Biochemist: The target is bS20, a protein of the bacterial small ribosomal subunit, and the binder is a nanobody.

Target: MPITKSAQKHMRQSLKRRLRNRAAKSTLKTVIKKVRTGIEGSDRDAAEKAFLQAVPTIDRAASKGFIHKNAAARYKSRLARQVHALPQSS

Starting nanobody: QVQLQESGGGLVQAGGSLRLSCAASGRTDSIYYMGWFRQAPGKEREFVATINSSGSRIYYTDSVKGRFTISRDNAKNTVYLQMNSLKPDDTAVYYCAAFLAYRSGGSWSYFEFYWGQGTQVTVSS

Computed backbone of the complex, before any changes:
């Protein structure tokens, strides 16, 4: 099946979007995992600091369309609740 | 809904000081953290400092510890960032943030996050 120049451009742009989205989702998973590691270790200060550092990455992912804004709100809300539930370190 | 109004940015020489202010209005009774983030040209927005509503939990990013002090005036719903010993690397747009927590049935039900418009801080060498 011959491919027109317009179809070739669409295919190149679609692949580029898919690769960028995959990399952005991996970055998002990494920042969320760092927060969860602090939560699992019951280290309130580490978890809270990691959460504060993760907020811009979560918001950027939503603003760029890599995740839905409702998903970003759920990530931030769930992580904040889990961090807030940790005991004070002293 | 919460509205955040930043002020106090400007141009200052290295070693100098600035004090940023952020006044919150609207549903301020649900705010559990307020703080500051910054974004230098070409860089990602990064955490700088936060303070909770009681003032009992304060966090700083490592590069500003000992130089920046966050404080709050609960009667005015305002937080301040006193920035001393400023370095050219501190040059950025500084954003106020408010983290809101809502309770339902004695339990936290959800959290919301708001950003201010930003104020420019420029530190010349």
């Amino acid at each position: 099946m011959p491919i027109t120049k317009s179809a070739q451009k669409h295919m190149r742009q679609s692949l580029k979007r898919r690769l960028r989205n995959r990399a952005a989702k991996s970055t998002l998973k990494t920042v969320i995992k760092k927060v969860r590691t602090g939560i699992e270790g019951s280290d309130r200060d580490a978890a809270e600091k990691a959460f504060l550092q993760a907020v811009p990455t979560i918001d950027r992912a939503a603003s760029k369309g890599f995740i839905h804004k409702n998903a970003a709100a759920r990530y931030k809300s769930r992580l904040a609740r889990q961090v807030h539930a940790l005991p004070q370190s002293s | 809904q919460v509205q955040l109004q930043e002020s106090g940015g400007g141009l200052v020489q290295a070693g100098g000081s600035l004090r940023l202010s952020c006044a919150a209005s609207g549903r301020t009774d649900s705010i559990y953290y307020m703080g500051w983030f910054r974004q230098a040209p070409g860089k990602e927005r990064e955490f700088v400092a936060t303070i909770n509503s009681s003032g009992s939990r304060i966090y700083y990013t490592d590069s500003v510890k000992g130089r920046f002090t966050i404080s709050r005036d609960n009667a005015k719903n305002t937080v301040y960032l006193q920035m001393n010993s400023l370095k050219p690397d501190d040059t950025a747009v500084y954003y106020c943030a408010a983290f809101l927590a809502y309770r339902s049935g004695g339990s936290w039900s959800y959290f919301e996050f708001y950003w201010g418009q930003g104020t420019q801080v420029t530190v010349s060498s």

What is the site like?

Structural biologist: It is a helical surface, with hydrophobic Phe51, Leu52, Val55 and Pro56 among charged residues such as Asp45, Glu48, Lys76 and Arg81. Numbering is sequential along each chain, not by an antibody scheme. All structures and binding effects here are computed, not measured.

Biochemist: Up, down or flat: where does binding go with the nanobody substitutions Thr50Asp/Ser109Ala?

Structural biologist: Sharply down, in the prediction. Thr50 in CDR2 rests on target Leu52, and Ser109 in CDR3 makes a backbone hydrogen bond to target Arg81. The variant has no reliable pose, but a carboxylate beside leucine is plausibly costly.

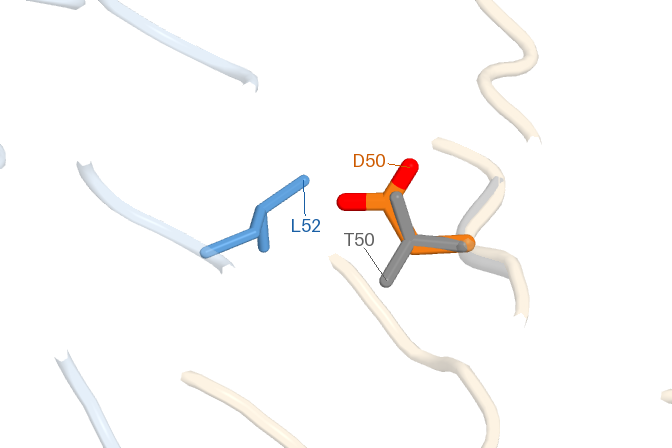
Thr50Asp on the earlier pose near target Leu52, with the old side chain gray, the new one orange and target residues blue. In every panel, a dashed line is a polar contact in that particular model; the text goes by what most predictions agree on, which may be fewer bonds.

Biochemist: Does Tyr59Thr/Ser109Tyr help or hurt?

Structural biologist: It is predicted to hurt badly. Tyr59 in CDR2 hydrogen-bonds to target Asp45 and Glu48 and lies against Leu52. Threonine is probably too short to do both, though the new contacts are uncertain.

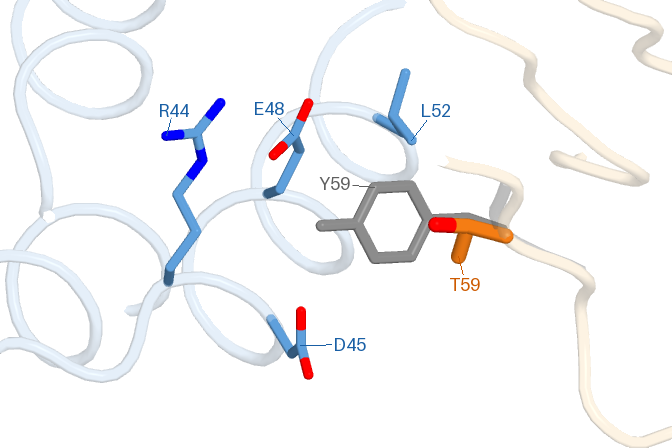
Tyr59Thr on the earlier pose, near target Asp45, Glu48 and Leu52.

Biochemist: Say whether Tyr59Gly/Phe99Leu raises binding.

Structural biologist: It doesn't; predicted binding falls steeply. Glycine deletes the tyrosine side chain, while CDR3 gives up a ring that touches target Phe51 and Leu52. No dependable pose emerges.

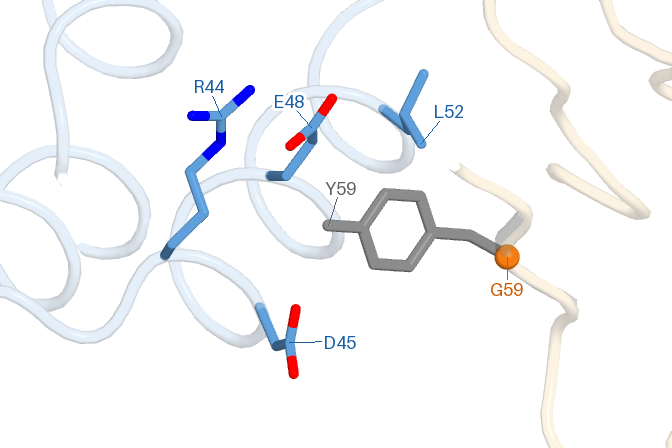
Tyr59Gly on the earlier pose, near target Asp45, Glu48 and Leu52.

Biochemist: Arg57Asp/Trp108Asn would impair recognition. True?

Structural biologist: True, as modelled. Arg57 in CDR2 forms salt bridges with target Asp45 and Glu48, which aspartate would likely repel. Trp108 in CDR3 leans on and hydrogen-bonds to target His84. Neither replacement can be placed with confidence.

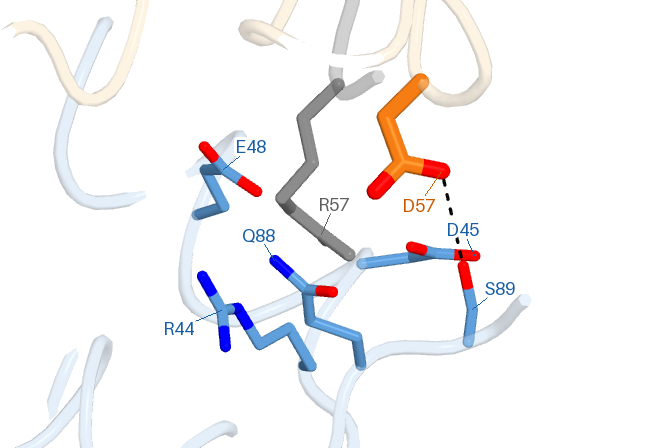
Arg57Asp near target Arg44, Asp45 and Glu48.

Biochemist: Does Tyr59Arg/Phe111Leu improve or worsen binding?

Structural biologist: It greatly worsens predicted binding. Phe111 in CDR3 sits against target Ser77, Ala80 and Arg81. Arginine at binder position 59 might seem suited to the nearby acids, but the pose is unresolved, and either substitution could be responsible.

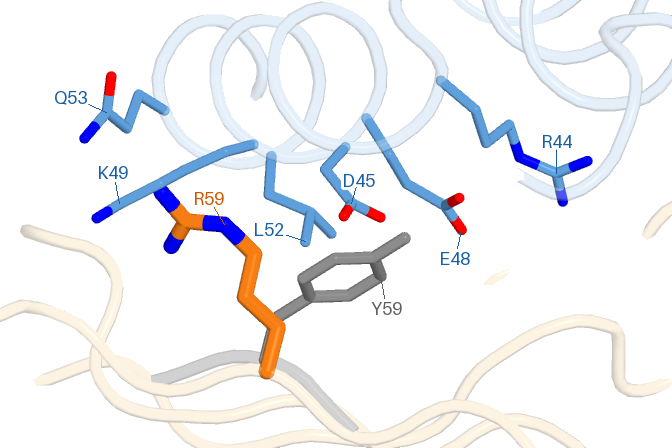
Tyr59Arg on the earlier pose, near target Asp45, Glu48 and Lys49.

Biochemist: Up, down or flat for Thr50Ser/Phe99Arg?

Structural biologist: Down, by the prediction. Both original residues touch target Leu52. Losing a methyl group and adding a charge may suit that hydrophobic patch poorly, though the variant's placement is uncertain.

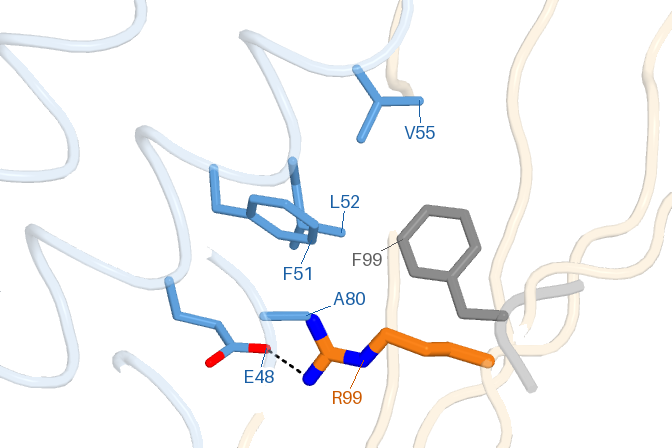
Phe99Arg near target Phe51, Leu52 and Val55.

Biochemist: Does Tyr59Asn/Phe111Tyr help or hurt?

Structural biologist: It hurts modelled binding severely. Asparagine can hydrogen-bond but lacks tyrosine's reach, and binder position 111 gains a hydroxyl that may be awkward to bury. Without a trustworthy pose, both explanations are tentative.

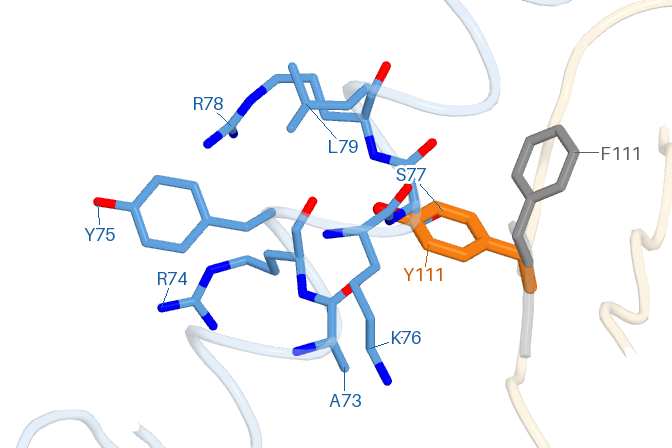
Phe111Tyr on the earlier pose, near target Lys76 and Ser77.

Biochemist: Say whether Arg57Gln/Tyr59Lys raises binding.

Structural biologist: No, a large drop is predicted. Two partners of target Asp45 and Glu48 go at once, and lysine apparently cannot compensate. The pose is unsettled, and the starting nanobody remains the best design so far.

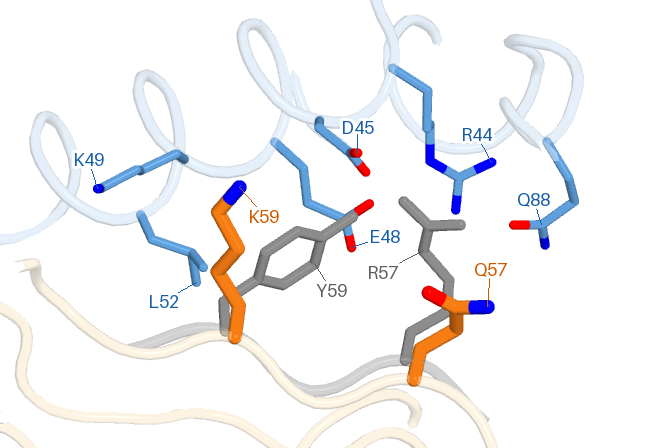
Arg57Gln/Tyr59Lys on the earlier pose, near target Asp45 and Glu48.

Biochemist: Thr50Leu/Phe111Leu would impair recognition. True?

Structural biologist: Not true; predicted recognition improves greatly, and this becomes the best design so far. Leu50 keeps the contact with target Leu52, offering a larger hydrophobic surface. The pose shifts, and Leu111 fits against target Phe51, Lys76 and Ala80, with a backbone hydrogen bond to Lys76.

Elsewhere, binder Tyr32 reaches target Leu52, and binder Phe47 and Tyr60 engage target Lys49. Phe47 leaves target Leu52, and binder Phe99 leaves target Phe51. The leucines may let the surfaces seat better, but neither earns the credit alone.

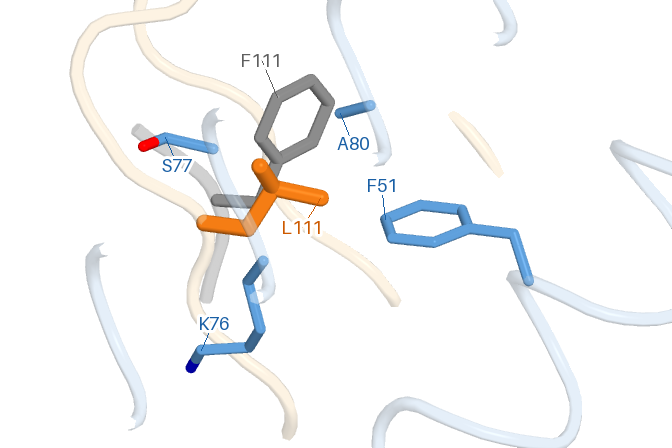
Phe111Leu near target Phe51, Lys76 and Ala80, with the old binder laid onto the new pose.

Biochemist: From that design, does Leu111Phe/Phe113Tyr improve or worsen binding?

Structural biologist: It worsens computed binding considerably. The restored phenylalanine keeps target Phe51 and Ala80 but loses Lys76. In CDR3, Tyr113 trades target Pro56 for a hydrogen bond to Asp59, while binder Tyr59 slips off target Leu52. The losses seem to outweigh the new bond.

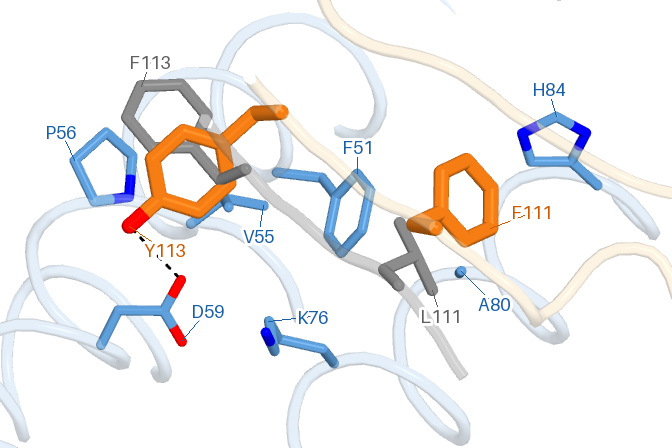
Leu111Phe/Phe113Tyr near target Phe51, Val55, Asp59 and Lys76.

Biochemist: Up, down or flat for Trp108Tyr/Phe113Tyr?

Structural biologist: Far down, as predicted from the model. Trp108 spans target Ala80, Arg81 and His84, whereas the smaller tyrosine reaches only Ala80. Tyr113 adds contact with target Asp59, but binder Tyr59 again loses target Leu52. Reduced packing is a plausible cause.

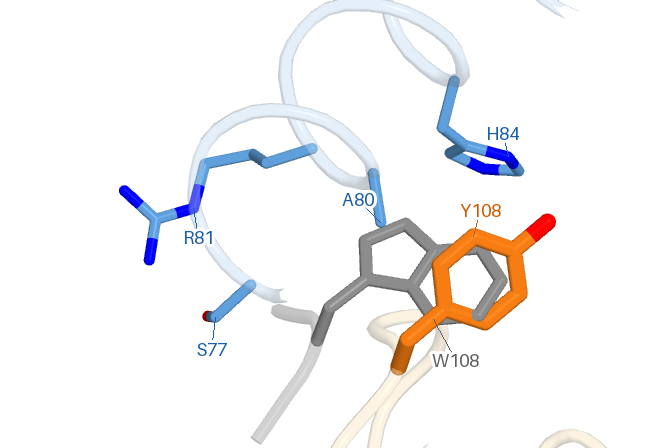
Trp108Tyr near target Ala80, Arg81 and His84.

Biochemist: Does Phe99Leu/Phe113Tyr help or hurt?

Structural biologist: It helps predicted binding, and both substitutions join the best design so far. Tyr113 keeps target Val55 and Pro56 and adds a hydrogen bond to the backbone of Leu52. Binder Asp62 gains a salt bridge with target Lys49.

Leu99 only grazes target Leu52 and Val55, where phenylalanine packs, and binder Tyr32 leaves Leu52. Since Tyr113 also appears in two losing pairs, its value may depend on its neighbours; perhaps the smaller Leu99 makes room for it.

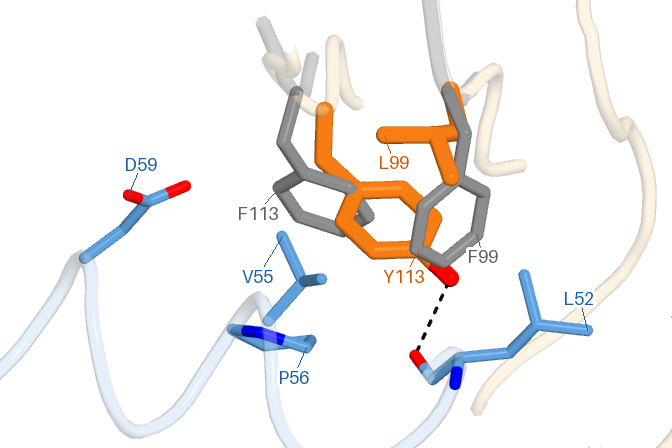
Phe99Leu/Phe113Tyr near target Leu52, Val55 and Pro56.

Biochemist: Say whether Tyr32Asp/Tyr59Asp raises binding from there.

Structural biologist: It doesn't; expected binding is much lower. Tyr32 in CDR1 and Tyr59 both hydrogen-bond to target Glu48. Two aspartates would probably repel that acidic patch, and no convincing pose appears.

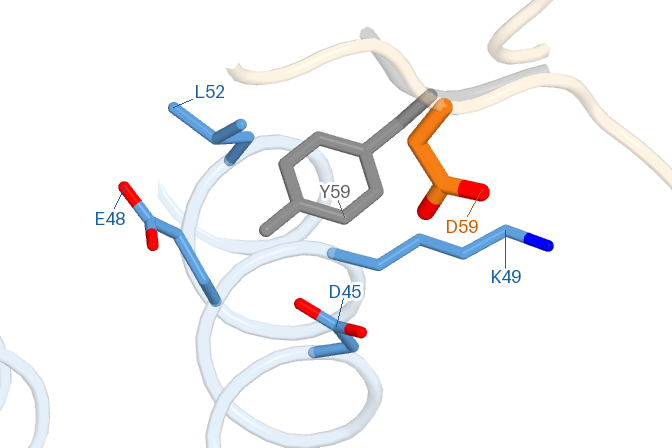
Tyr59Asp on the earlier pose, near target Asp45 and Glu48.

Biochemist: Leu50Ile/Tyr59Ser would impair recognition. True?

Structural biologist: True, and severely in the prediction. Both original side chains press on target Leu52. Isoleucine branches closer to the backbone and serine is small, so that packing may loosen, though the new arrangement is unclear.

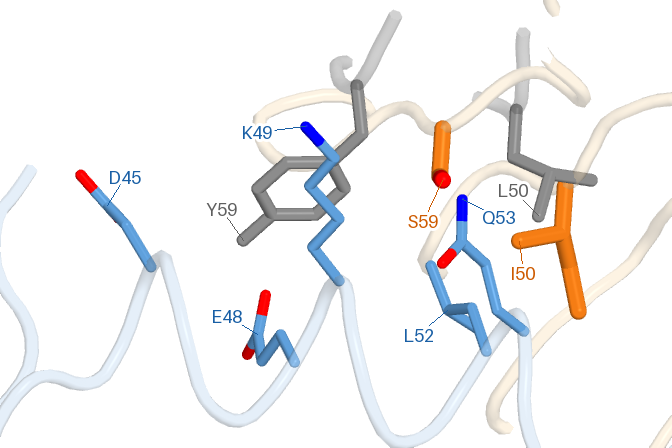
Leu50Ile/Tyr59Ser near target Glu48, Lys49 and Leu52.

Biochemist: Does Arg57Lys/Tyr113Ile improve or worsen binding?

Structural biologist: It worsens predicted binding markedly. Lys57 keeps the salt bridge to target Asp45 but not Glu48, suggesting that arginine's broad tip matters beyond its charge. Ile113 touches only target Val55, giving up Pro56 and the hydrogen bond to Leu52.

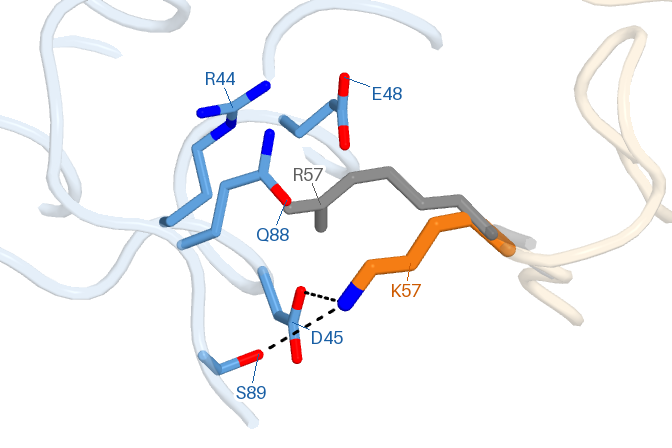
Arg57Lys near target Arg44, Asp45 and Glu48.

Biochemist: Up, down or flat for Arg57Asn/Trp108Lys?

Structural biologist: Steeply down, as computed. Asparagine cannot form arginine's salt bridges, and lysine replaces a broad ring with a positive charge near target Arg81. Either could hurt, but there is no firm pose to judge from.

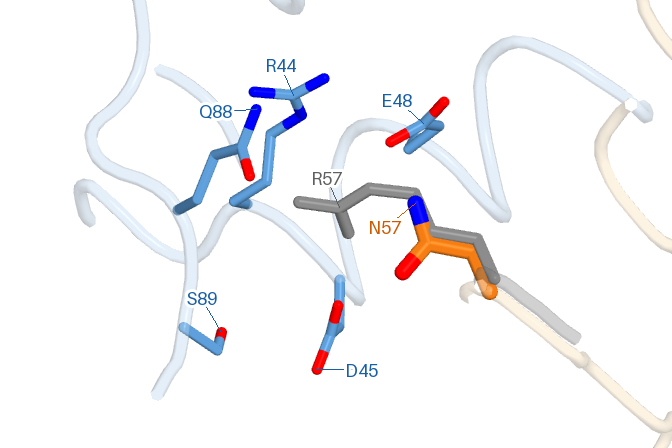
Arg57Asn on the earlier pose, near target Asp45 and Glu48.

Biochemist: Does Arg57Lys/Tyr59Leu help or hurt?

Structural biologist: It is expected to hurt. Lys57 again pairs only with target Asp45. Leu59 has no hydroxyl for the acids and merely brushes target Glu48, Lys49 and Leu52, so hydrophobicity alone seems insufficient there.

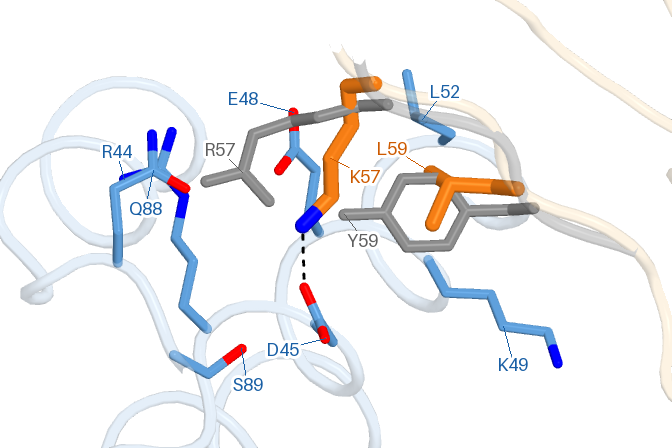
Arg57Lys/Tyr59Leu near target Asp45, Glu48 and Leu52.

Biochemist: Say whether Arg57Trp/Tyr113Met raises binding.

Structural biologist: No, modelled binding drops heavily. Tryptophan offers the target's acids no positive charge, and methionine lacks the hydroxyl to bond with the target's backbone. Where they would settle is uncertain.

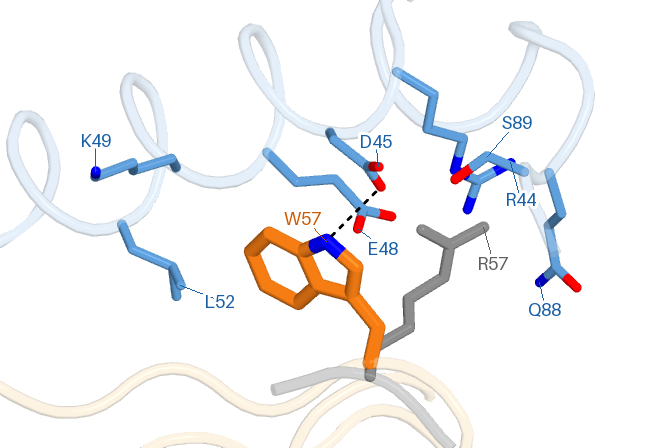
Arg57Trp near target Arg44, Asp45 and Glu48.

Biochemist: Tyr59Lys/Trp108Asp would impair recognition. True?

Structural biologist: True; the predicted loss is large. Rings disappear from both ends of the interface, including the tryptophan covering target Ser77, Ala80, Arg81 and His84. Charged side chains probably cannot replace that packing, and no credible pose results.

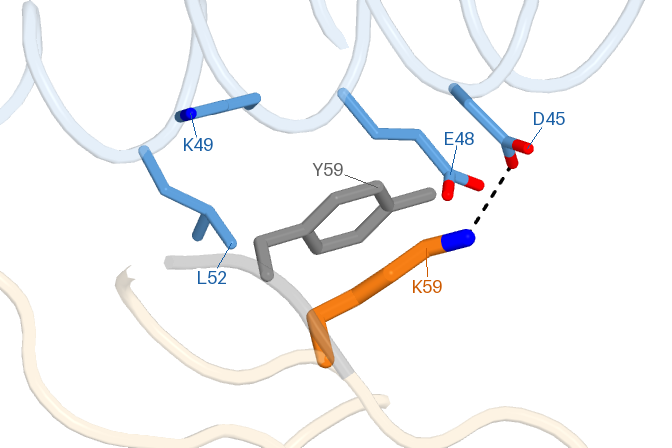
Tyr59Lys near target Asp45, Glu48, Lys49 and Leu52.

Biochemist: Which design is best overall?

Structural biologist: The one carrying Thr50Leu/Phe99Leu/Phe111Leu/Phe113Tyr. It is predicted to bind far better than the start, with a confidently modelled interface.

Final nanobody: QVQLQESGGGLVQAGGSLRLSCAASGRTDSIYYMGWFRQAPGKEREFVALINSSGSRIYYTDSVKGRFTISRDNAKNTVYLQMNSLKPDDTAVYYCAALLAYRSGGSWSYLEYYWGQGTQVTVSS

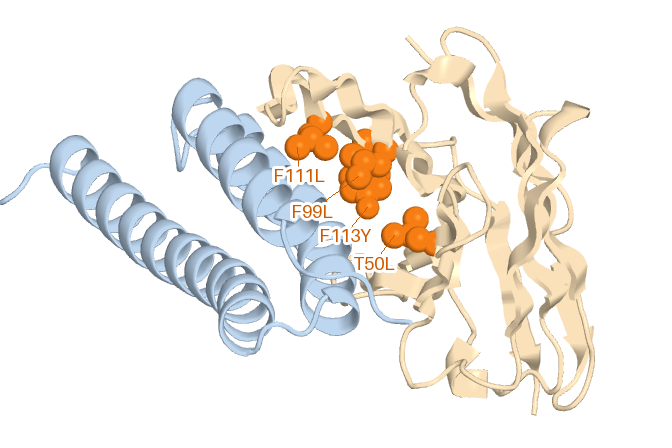
The final complex, with the target pale blue, the binder pale orange and the side chains that differ from the start as orange spheres.

Biochemist: What does this target want from a binder?

Structural biologist: The predictions favor binder Arg57 and Tyr59 facing target Asp45 and Glu48, with binder Tyr32 and Tyr33 adding hydrogen bonds to Glu48. In the hydrophobic middle, they favor binder Leu50 on target Leu52, and binder Tyr113, paired with Leu99, on target Val55 and Pro56. Further along, binder Leu111 fits target Phe51 and Lys76, while the broad ring of binder Trp108 covers target Ala80, Arg81 and His84.

Substitutions come in pairs throughout, so each position's role is an inference. Still, every variant replacing binder Arg57, Tyr59 or Trp108 fares worse, even with a similar residue. The predictions argue for keeping those three, and against putting acids opposite the acidic patch or charges at binder positions 50 and 99.